# A minibinder against N-acetylmuramic acid 6-phosphate etherase

A lone tyrosine marks this site on N-acetylmuramic acid 6-phosphate etherase from Bacillota. It sits on a helix beside a patch of aliphatic side chains, with lysines and arginines around the patch and a loop to one side.

Target sequence: MIKLGKVYGNLMVDLKPTNIKLLDRAVRIVIYATSASEETANKYIKLSGYNPKVAIVMIKTGVSREKAEELLSKGEGFVTKAIKVFEMLKD

The starting minibinder, 66 residues long: PPNDSPAERRARQDQEVLELVDAYSPGDAEISRRARREGLSDGEKEALPDRLFAEFEAGYAAIMAS

Folding the sequences together gives this model.
Amino acid sequence: MIKLGKVYGNLMVDLKPTNIKLLDRAVRIVIYATSASEETANKYIKLSGYNPKVAIVMIKTGVSREKAEELLSKGEGFVTKAIKVFEMLKD
Amino acid sequence: PPNDSPAERRARQDQEVLELVDAYSPGDAEISRRARREGLSDGEKEALPDRLFAEFEAGYAAIMAS
Repeated sequence: MIKLGKVYGNLMVDLKPTNIKLLDRAVRIVIYATSASEETANKYIKLSGYNPKVAIVMIKTGVSREKAEELLSKGEGFVTKAIKVFEMLKD
Repeated sequence: PPNDSPAERRARQDQEVLELVDAYSPGDAEISRRARREGLSDGEKEALPDRLFAEFEAGYAAIMAS
């Protein structure tokens, strides 16, 4: 499982108090990084497969989940690099 | 504080927040690796995710104050 692009095994299936706390943090990170509304951040966390970096890339670039995952892979798991890859491909 | 325009400040802050996100690694493997490197007790390891998130939020506040 890739560190920040990973789907945590039981997170989506098991809503323990710890998982709820981690989900809240993931949503807050997306808000901080994108200035998105809480509603939008929650939507994109879910669409991303509960991965805040994927959600951030999706919001910042407008691409699908699958493309955002591809950009992050090319960026070695870094959001900053994923966005640079996206910008270079658009030039 | 830097001598940038409001637009330059927003762009700088936006980039710095993304860099902060990239530095933040709350996963179980990273928690275990850091706990081993720092010689943390079980109690300290259990508290590490909260500590790392507090460090992230402090970094965010510092960026937005700059």

In the starting design, binder helix 1 lays Val17 and Val21 on the aliphatic patch, while its Asp22 reaches target Lys53 and the stretch from Phe78 to Thr80. Binder helix 2 sets Phe53, Phe56 and Tyr60 along the target helix that carries Tyr32, flanked by the binder's acidic Asp50 and Glu57.

All structures and outcomes here come from computation, and none has been measured. Each round compares one swap with the reference, meaning the best design up to that point.

## Around target Arg25, Ile29 and Lys53

Round 1 is P49E, in binder helix 2, where Pro49 only grazes target Arg25. Against the reference, the predicted advantage in binding goes to the variant, which becomes the new reference. Glu49 itself just brushes target Leu22 and Arg25, but contacts shift elsewhere. Binder Val17 meets target Tyr32, binder Glu46 forms a salt bridge with target Lys21, and target Lys53 trades its salt bridge with binder Asp22 for a hydrogen bond with binder Ser25. Proline lacks a backbone amide hydrogen and constrains a helix, so a polar replacement may let the binder settle better.

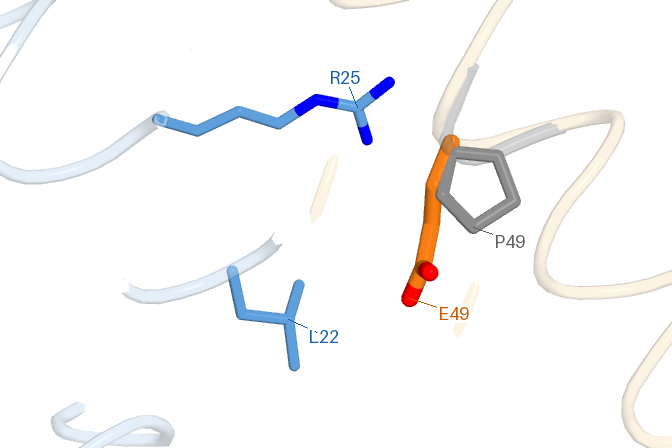
P49E near target Leu22 and Arg25, with the old side chain in gray, the new one in orange and target residues in blue. Dashes in these pictures mark polar contacts in a single prediction; the text goes by what most predictions agree on, which may be fewer bonds.

Round 2 tries S25F in helix 1, where Ser25 makes that hydrogen bond to target Lys53. This binder is predicted to hold the target more loosely, and the swap is dropped. Phe25 rests on target Ile29 and bonds to Lys53 through its backbone. Binder Asp22 regains its salt bridge, but binder Val21 leaves target Ile56 and binder Tyr24 leaves target Ile29. The ring probably makes room for itself at its neighbours' expense.

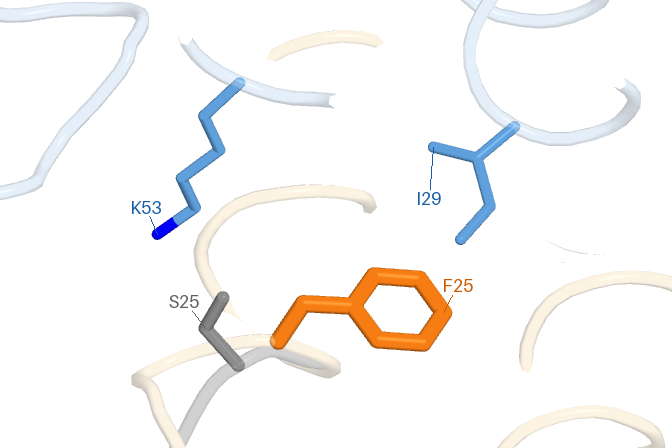
S25F with target Ile29 and Lys53.

Round 3, V21I, enlarges a helix 1 valine that lies against target Ile29 and Ile56. With the swap made, the binder is expected to bind as before, so Val21 stays. Ile21 keeps target Ile29 and exchanges Ile56 for Ala33, which looks like an even trade of hydrophobic contact.

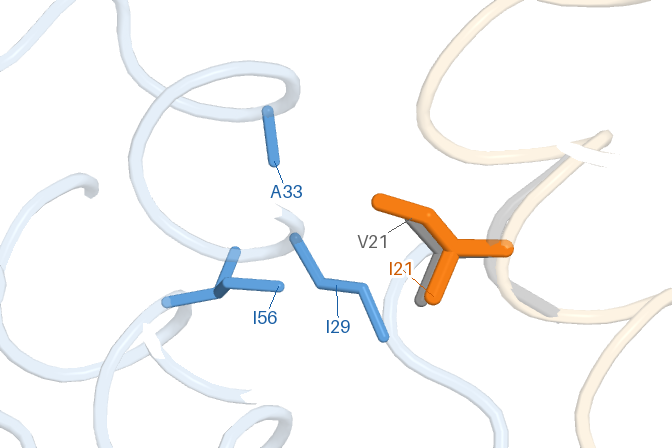
V21I among target Ile29, Ala33 and Ile56.

## The helix face from target Arg25 to Tyr32

Round 4 makes F53V in helix 2, where Phe53 lies across target Arg25, Arg28 and Ile29. With valine in place, the modelled binder falls far short of the reference, and Phe53 is retained. Val53 reaches only Arg25. Binder Phe56 also loses target Ile29, and the Val17 and Ser25 contacts gained in round 1 disappear. New contacts from binder Glu19 to target Thr80 and from binder Glu49 to target Arg25 do not compensate. A short, branched side chain seems unable to cover the surface formed by the isoleucine and the arginine stems.

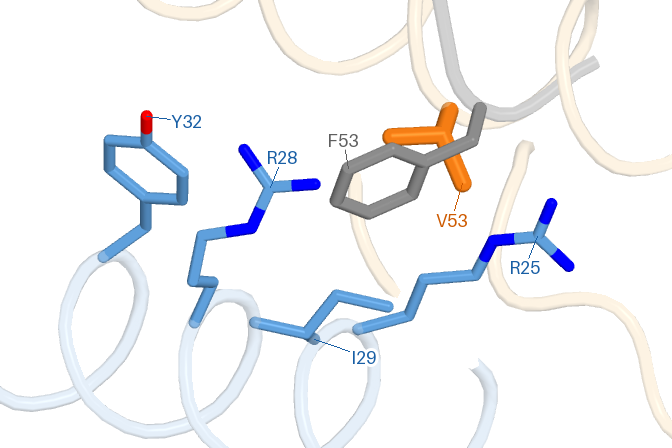
F53V facing target Arg25, Arg28, Ile29 and Tyr32.

Round 5, F53L, replaces the same ring on target Arg25, Arg28 and Ile29 with a longer aliphatic group. The variant's computed grip is looser than the reference's, and it is set aside. Leu53 likewise touches only Arg25, which gains a salt bridge to binder Glu49, while binder Val17 leaves target Tyr32. The penalty is smaller than with valine, perhaps because leucine is larger and better suited to a helix, but hydrophobicity alone appears insufficient.

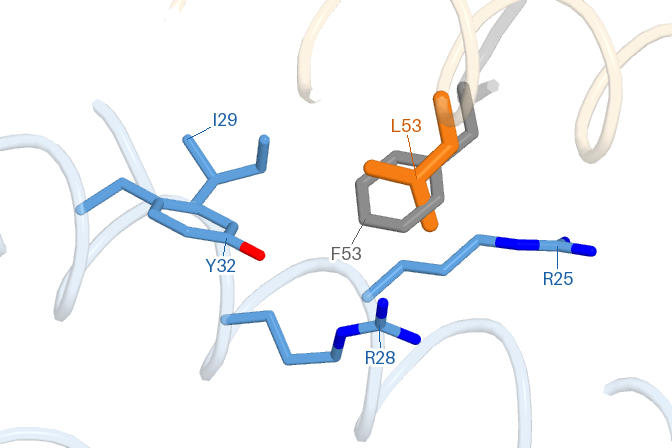
F53L facing target Arg25, Arg28, Ile29 and Tyr32.

Round 6 turns to F53W, a larger ring where Phe53 spans target Arg25, Arg28 and Ile29. It leaves predicted binding essentially unchanged, and the reference stands. Trp53 keeps those partners and adds target Tyr32, while binder Glu57 stops packing against that tyrosine. A broad aromatic face seems to be what counts, with the extra reach merely displacing another contact.

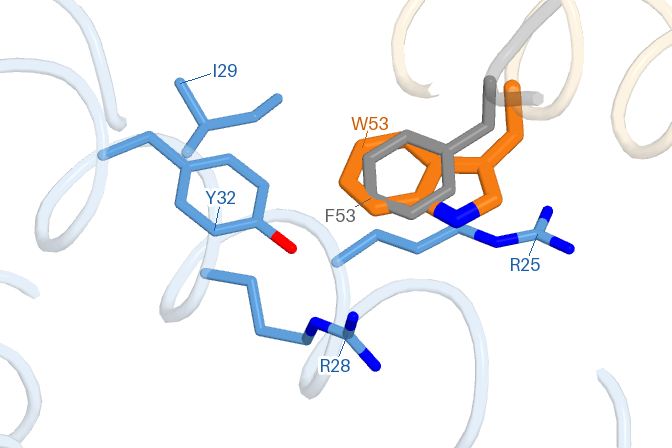
F53W facing target Arg25, Arg28, Ile29 and Tyr32.

## Polar contacts and the periphery

Round 7 is D50E, lengthening a helix 2 aspartate that forms salt bridges with target Lys21 and Arg25. Against the reference, predicted binding is a tie, so Asp50 remains. Glu50 pairs with Lys21 alone, and binder Val17 loses target Tyr32. Keeping a negative charge beside this basic patch may matter more than the exact pairing.

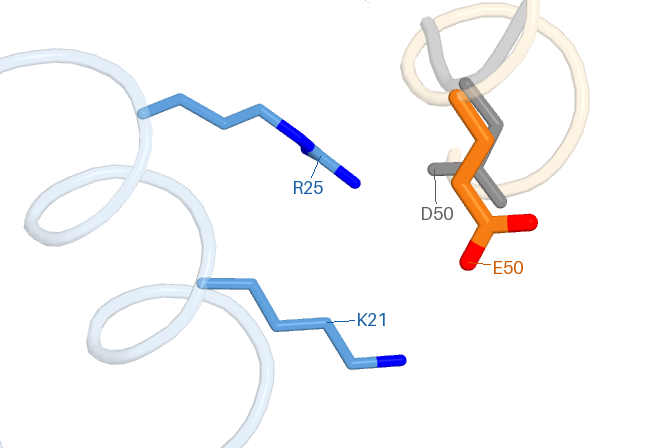
D50E beside target Lys21 and Arg25.

Round 8 tries S32D in helix 1, where binder Ser32 has no lasting contact with the target. This binder is predicted to bind much like the reference, and the swap is not kept. Asp32 only skims target Lys3, presumably too lightly for the opposite charges to add much.

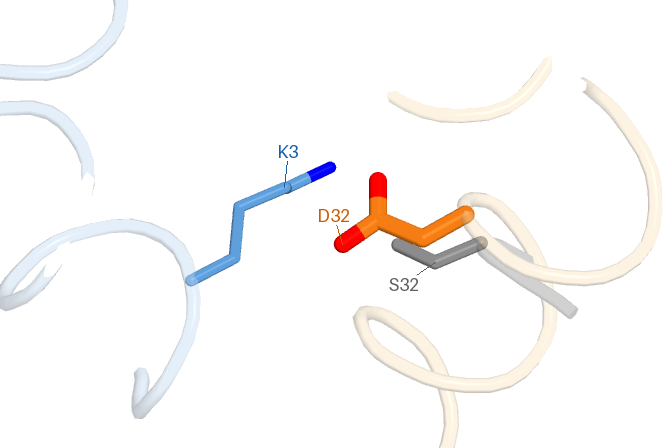
S32D near target Lys3.

Round 9, E38D, shortens a helix 1 glutamate that has no settled partner on the target. Once the swap is made, the binder is expected to bind as before, and Glu38 stays. Asp38 finds no partner either, as one might expect of a conservative change outside the interface.

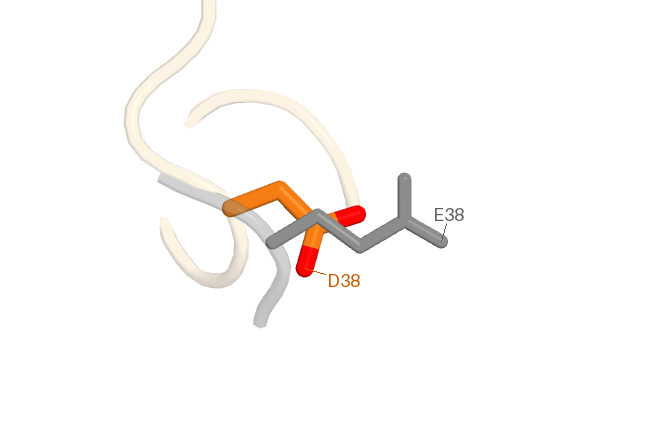
E38D, with no target residue close enough to be drawn.

Round 10 makes D22W in helix 1. Asp22 nestles against target Phe78 and Val79, hydrogen bonding to the backbone of Val79 and Thr80 and to the Thr80 side chain. With tryptophan in place, the binder is predicted to underperform the reference by a wide margin, and the swap is discarded. Trp22 leans on target Gly77 and Phe78 with none of those hydrogen bonds. Binder Leu18 picks up target Thr80, and binder Val17 loses target Tyr32. A small carboxylate suits the free backbone amides at the start of a helix, and losing that fit is the likely cost.

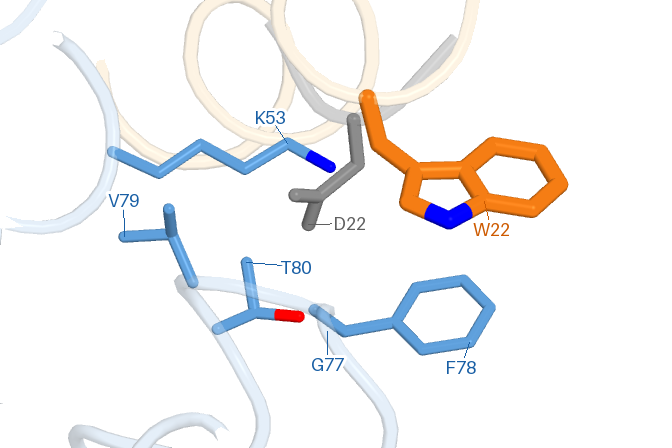
D22W with target Lys53, Gly77, Phe78, Val79 and Thr80.

## Along binder helix 2

Round 11 is E49I, at a glutamate in only glancing contact with target Leu22 and Arg25. The variant's modelled grip is looser than before, so Glu49 is kept. Ile49 packs against target Thr18, Lys21 and Leu22, and binder Lys45 also reaches Thr18, while binder Val17 parts from target Tyr32. The added packing does not explain the decline. Possibly a branched hydrophobic group is a poor match for this charged edge.

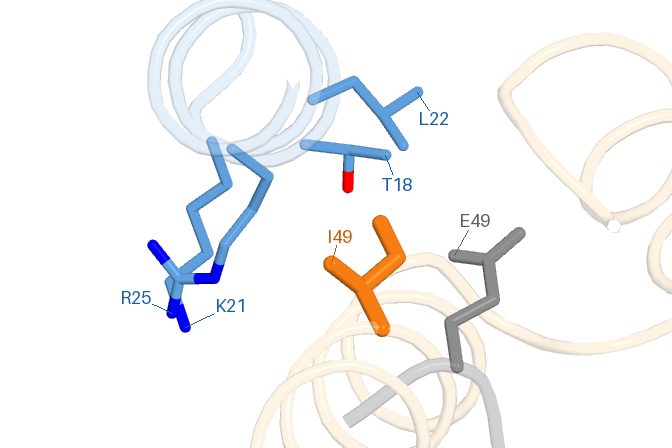
E49I with target Thr18, Lys21, Leu22 and Arg25.

Round 12 takes up F56L, where Phe56 sits on target Ile29 and Tyr32. The swap makes no real difference to predicted binding and is not carried forward. Leu56 holds both partners, although binder Val21 slips off target Ile56. Unlike position 53, this spot appears to accept hydrophobic bulk without a ring.

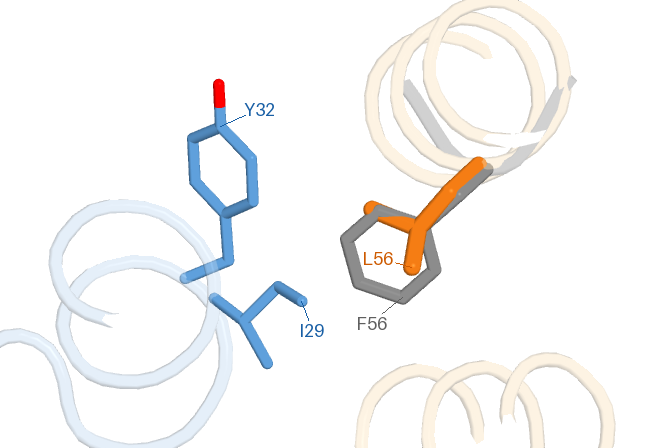
F56L against target Ile29 and Tyr32.

Round 13, E49Q, removes the charge from the glutamate that brushes target Leu22 and Arg25. In computed binding, variant and reference come out level, and the reference is unchanged. Gln49 makes the same light contacts, which suggests that the gain in round 1 does not depend on a negative charge.

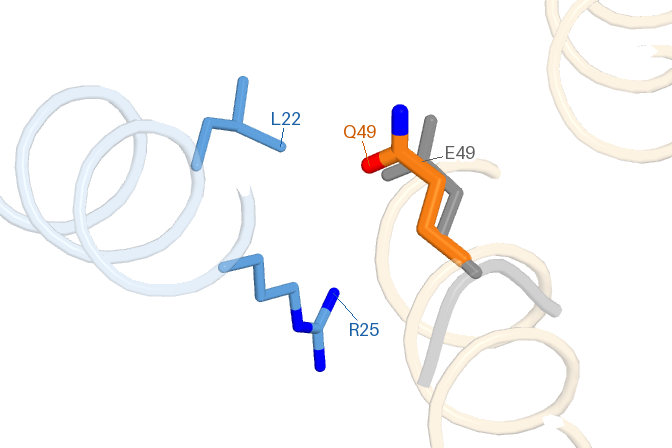
E49Q near target Leu22 and Arg25.

Round 14 tries F53K, putting a flexible, positive side chain where the ring covers target Arg25, Arg28 and Ile29. This binder is predicted to bind far more loosely, and Phe53 stays. Lys53 touches only Arg25. Helix 1 suffers too, as binder Val17, Tyr24 and Ser25 lose their respective contacts with target Tyr32, Ile29 and Lys53. Loss of the ring is probably compounded by placing a positive charge beside arginines.

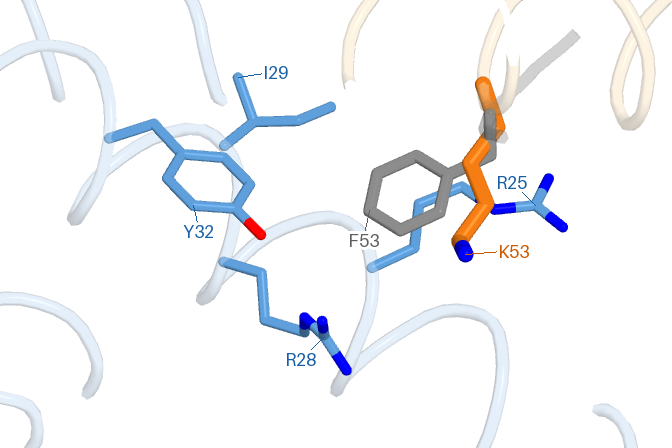
F53K facing target Arg25, Arg28, Ile29 and Tyr32.

Round 15 is E49S, a much smaller residue for the glutamate at the fringe of target Leu22 and Arg25. After the swap, the binder is expected to bind as it did, so Glu49 remains. Ser49 hydrogen bonds to Arg25, and binder Asp22 recovers its salt bridge with target Lys53, with no evident benefit. Taken together, the swaps at position 49 suggest that various polar residues serve about equally, while proline and isoleucine fit less well.

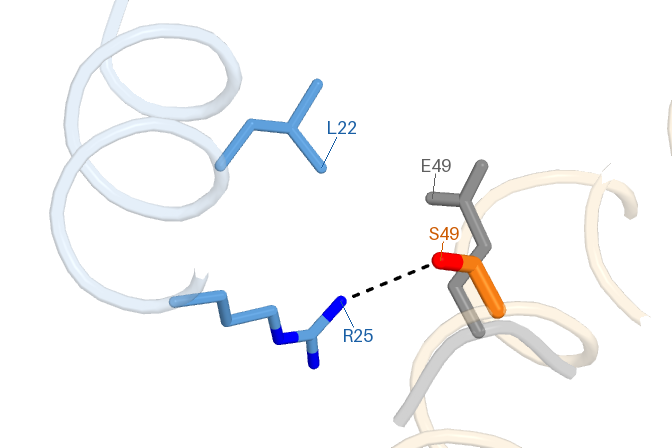
E49S near target Leu22 and Arg25.

## Target Phe78, the helix face and Lys3

Round 16 makes P26E in helix 1, where Pro26 has no persistent contact with the target. With glutamate in place, the binder is predicted to outbind the reference, and this variant, carrying P49E+P26E, takes over as reference. Glu26 lies against Phe78 in the target loop, while binder Val17 gives up target Tyr32. The gain may come from the new packing, from relieving the helix of a proline, or from both.

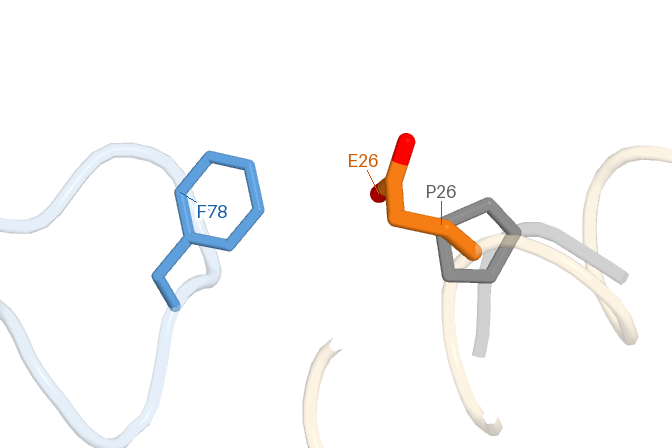
P26E beside target Phe78.

Round 17 repeats F53W on the new reference, where Phe53 still covers target Arg25, Arg28 and Ile29. The variant's predicted grip is neither tighter nor looser, and phenylalanine is kept. Trp53 again adds target Tyr32 as binder Glu57 loses its packing there. A close approach of like charges, binder Lys45 and target Lys3, also disappears. The result supports the view that either ring fills this position.

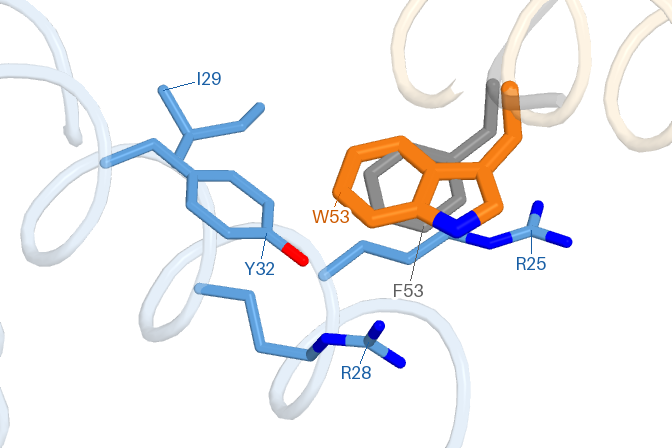
F53W with target Arg25, Arg28, Ile29 and Tyr32.

Round 18 returns to S32D, with binder Ser32 now just grazing target Lys3. The swap does not appreciably change computed binding and is left out. Asp32 has no stable target contact, and binder Lys45 again ceases to crowd target Lys3. Position 32 seems too peripheral for its charge to count.

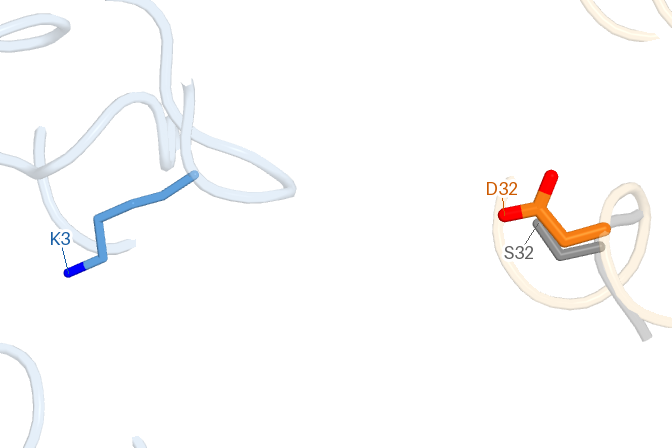
S32D with target Lys3.

## What the site asks of a binder

The best design overall is P49E+P26E, predicted to bind far better than the starting design, with an interface that is modelled confidently.

Its sequence: PPNDSPAERRARQDQEVLELVDAYSEGDAEISRRARREGLSDGEKEALEDRLFAEFEAGYAAIMAS

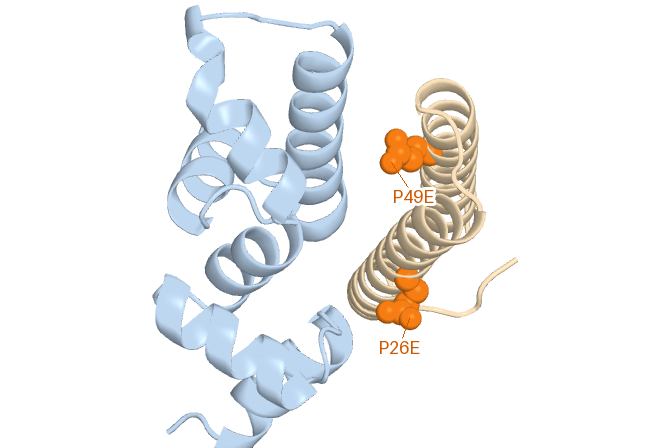
The whole final complex, with the target in pale blue, the binder in pale orange and the side chains changed by P49E+P26E as orange spheres.

The predictions favor an aromatic ring at binder position 53, either phenylalanine or tryptophan, spread over target Arg25, Arg28 and Ile29. They also favor keeping binder Asp22 hydrogen bonded to target Val79 and Thr80, although tryptophan is the only alternative tried. Around these anchors the hydrophobic contacts are more forgiving: valine or isoleucine serves at binder position 21, and phenylalanine or leucine at 56. Binder Glu57 and Tyr60 help cover target Tyr32, but no swap tests their contribution.

At the edges, the predictions favor polar side chains on the binder: serine at 25 toward target Lys53, glutamate at 26 against target Phe78, and glutamate, glutamine or serine at 49. In the final model Glu49 forms a salt bridge with target Lys3, and at position 50 either acid suits target Lys21. The choices they disfavor are aliphatic or positive residues at 53, bulky rings at 22 and 25, isoleucine at 49, and proline at 26 or 49, where both improvements arise.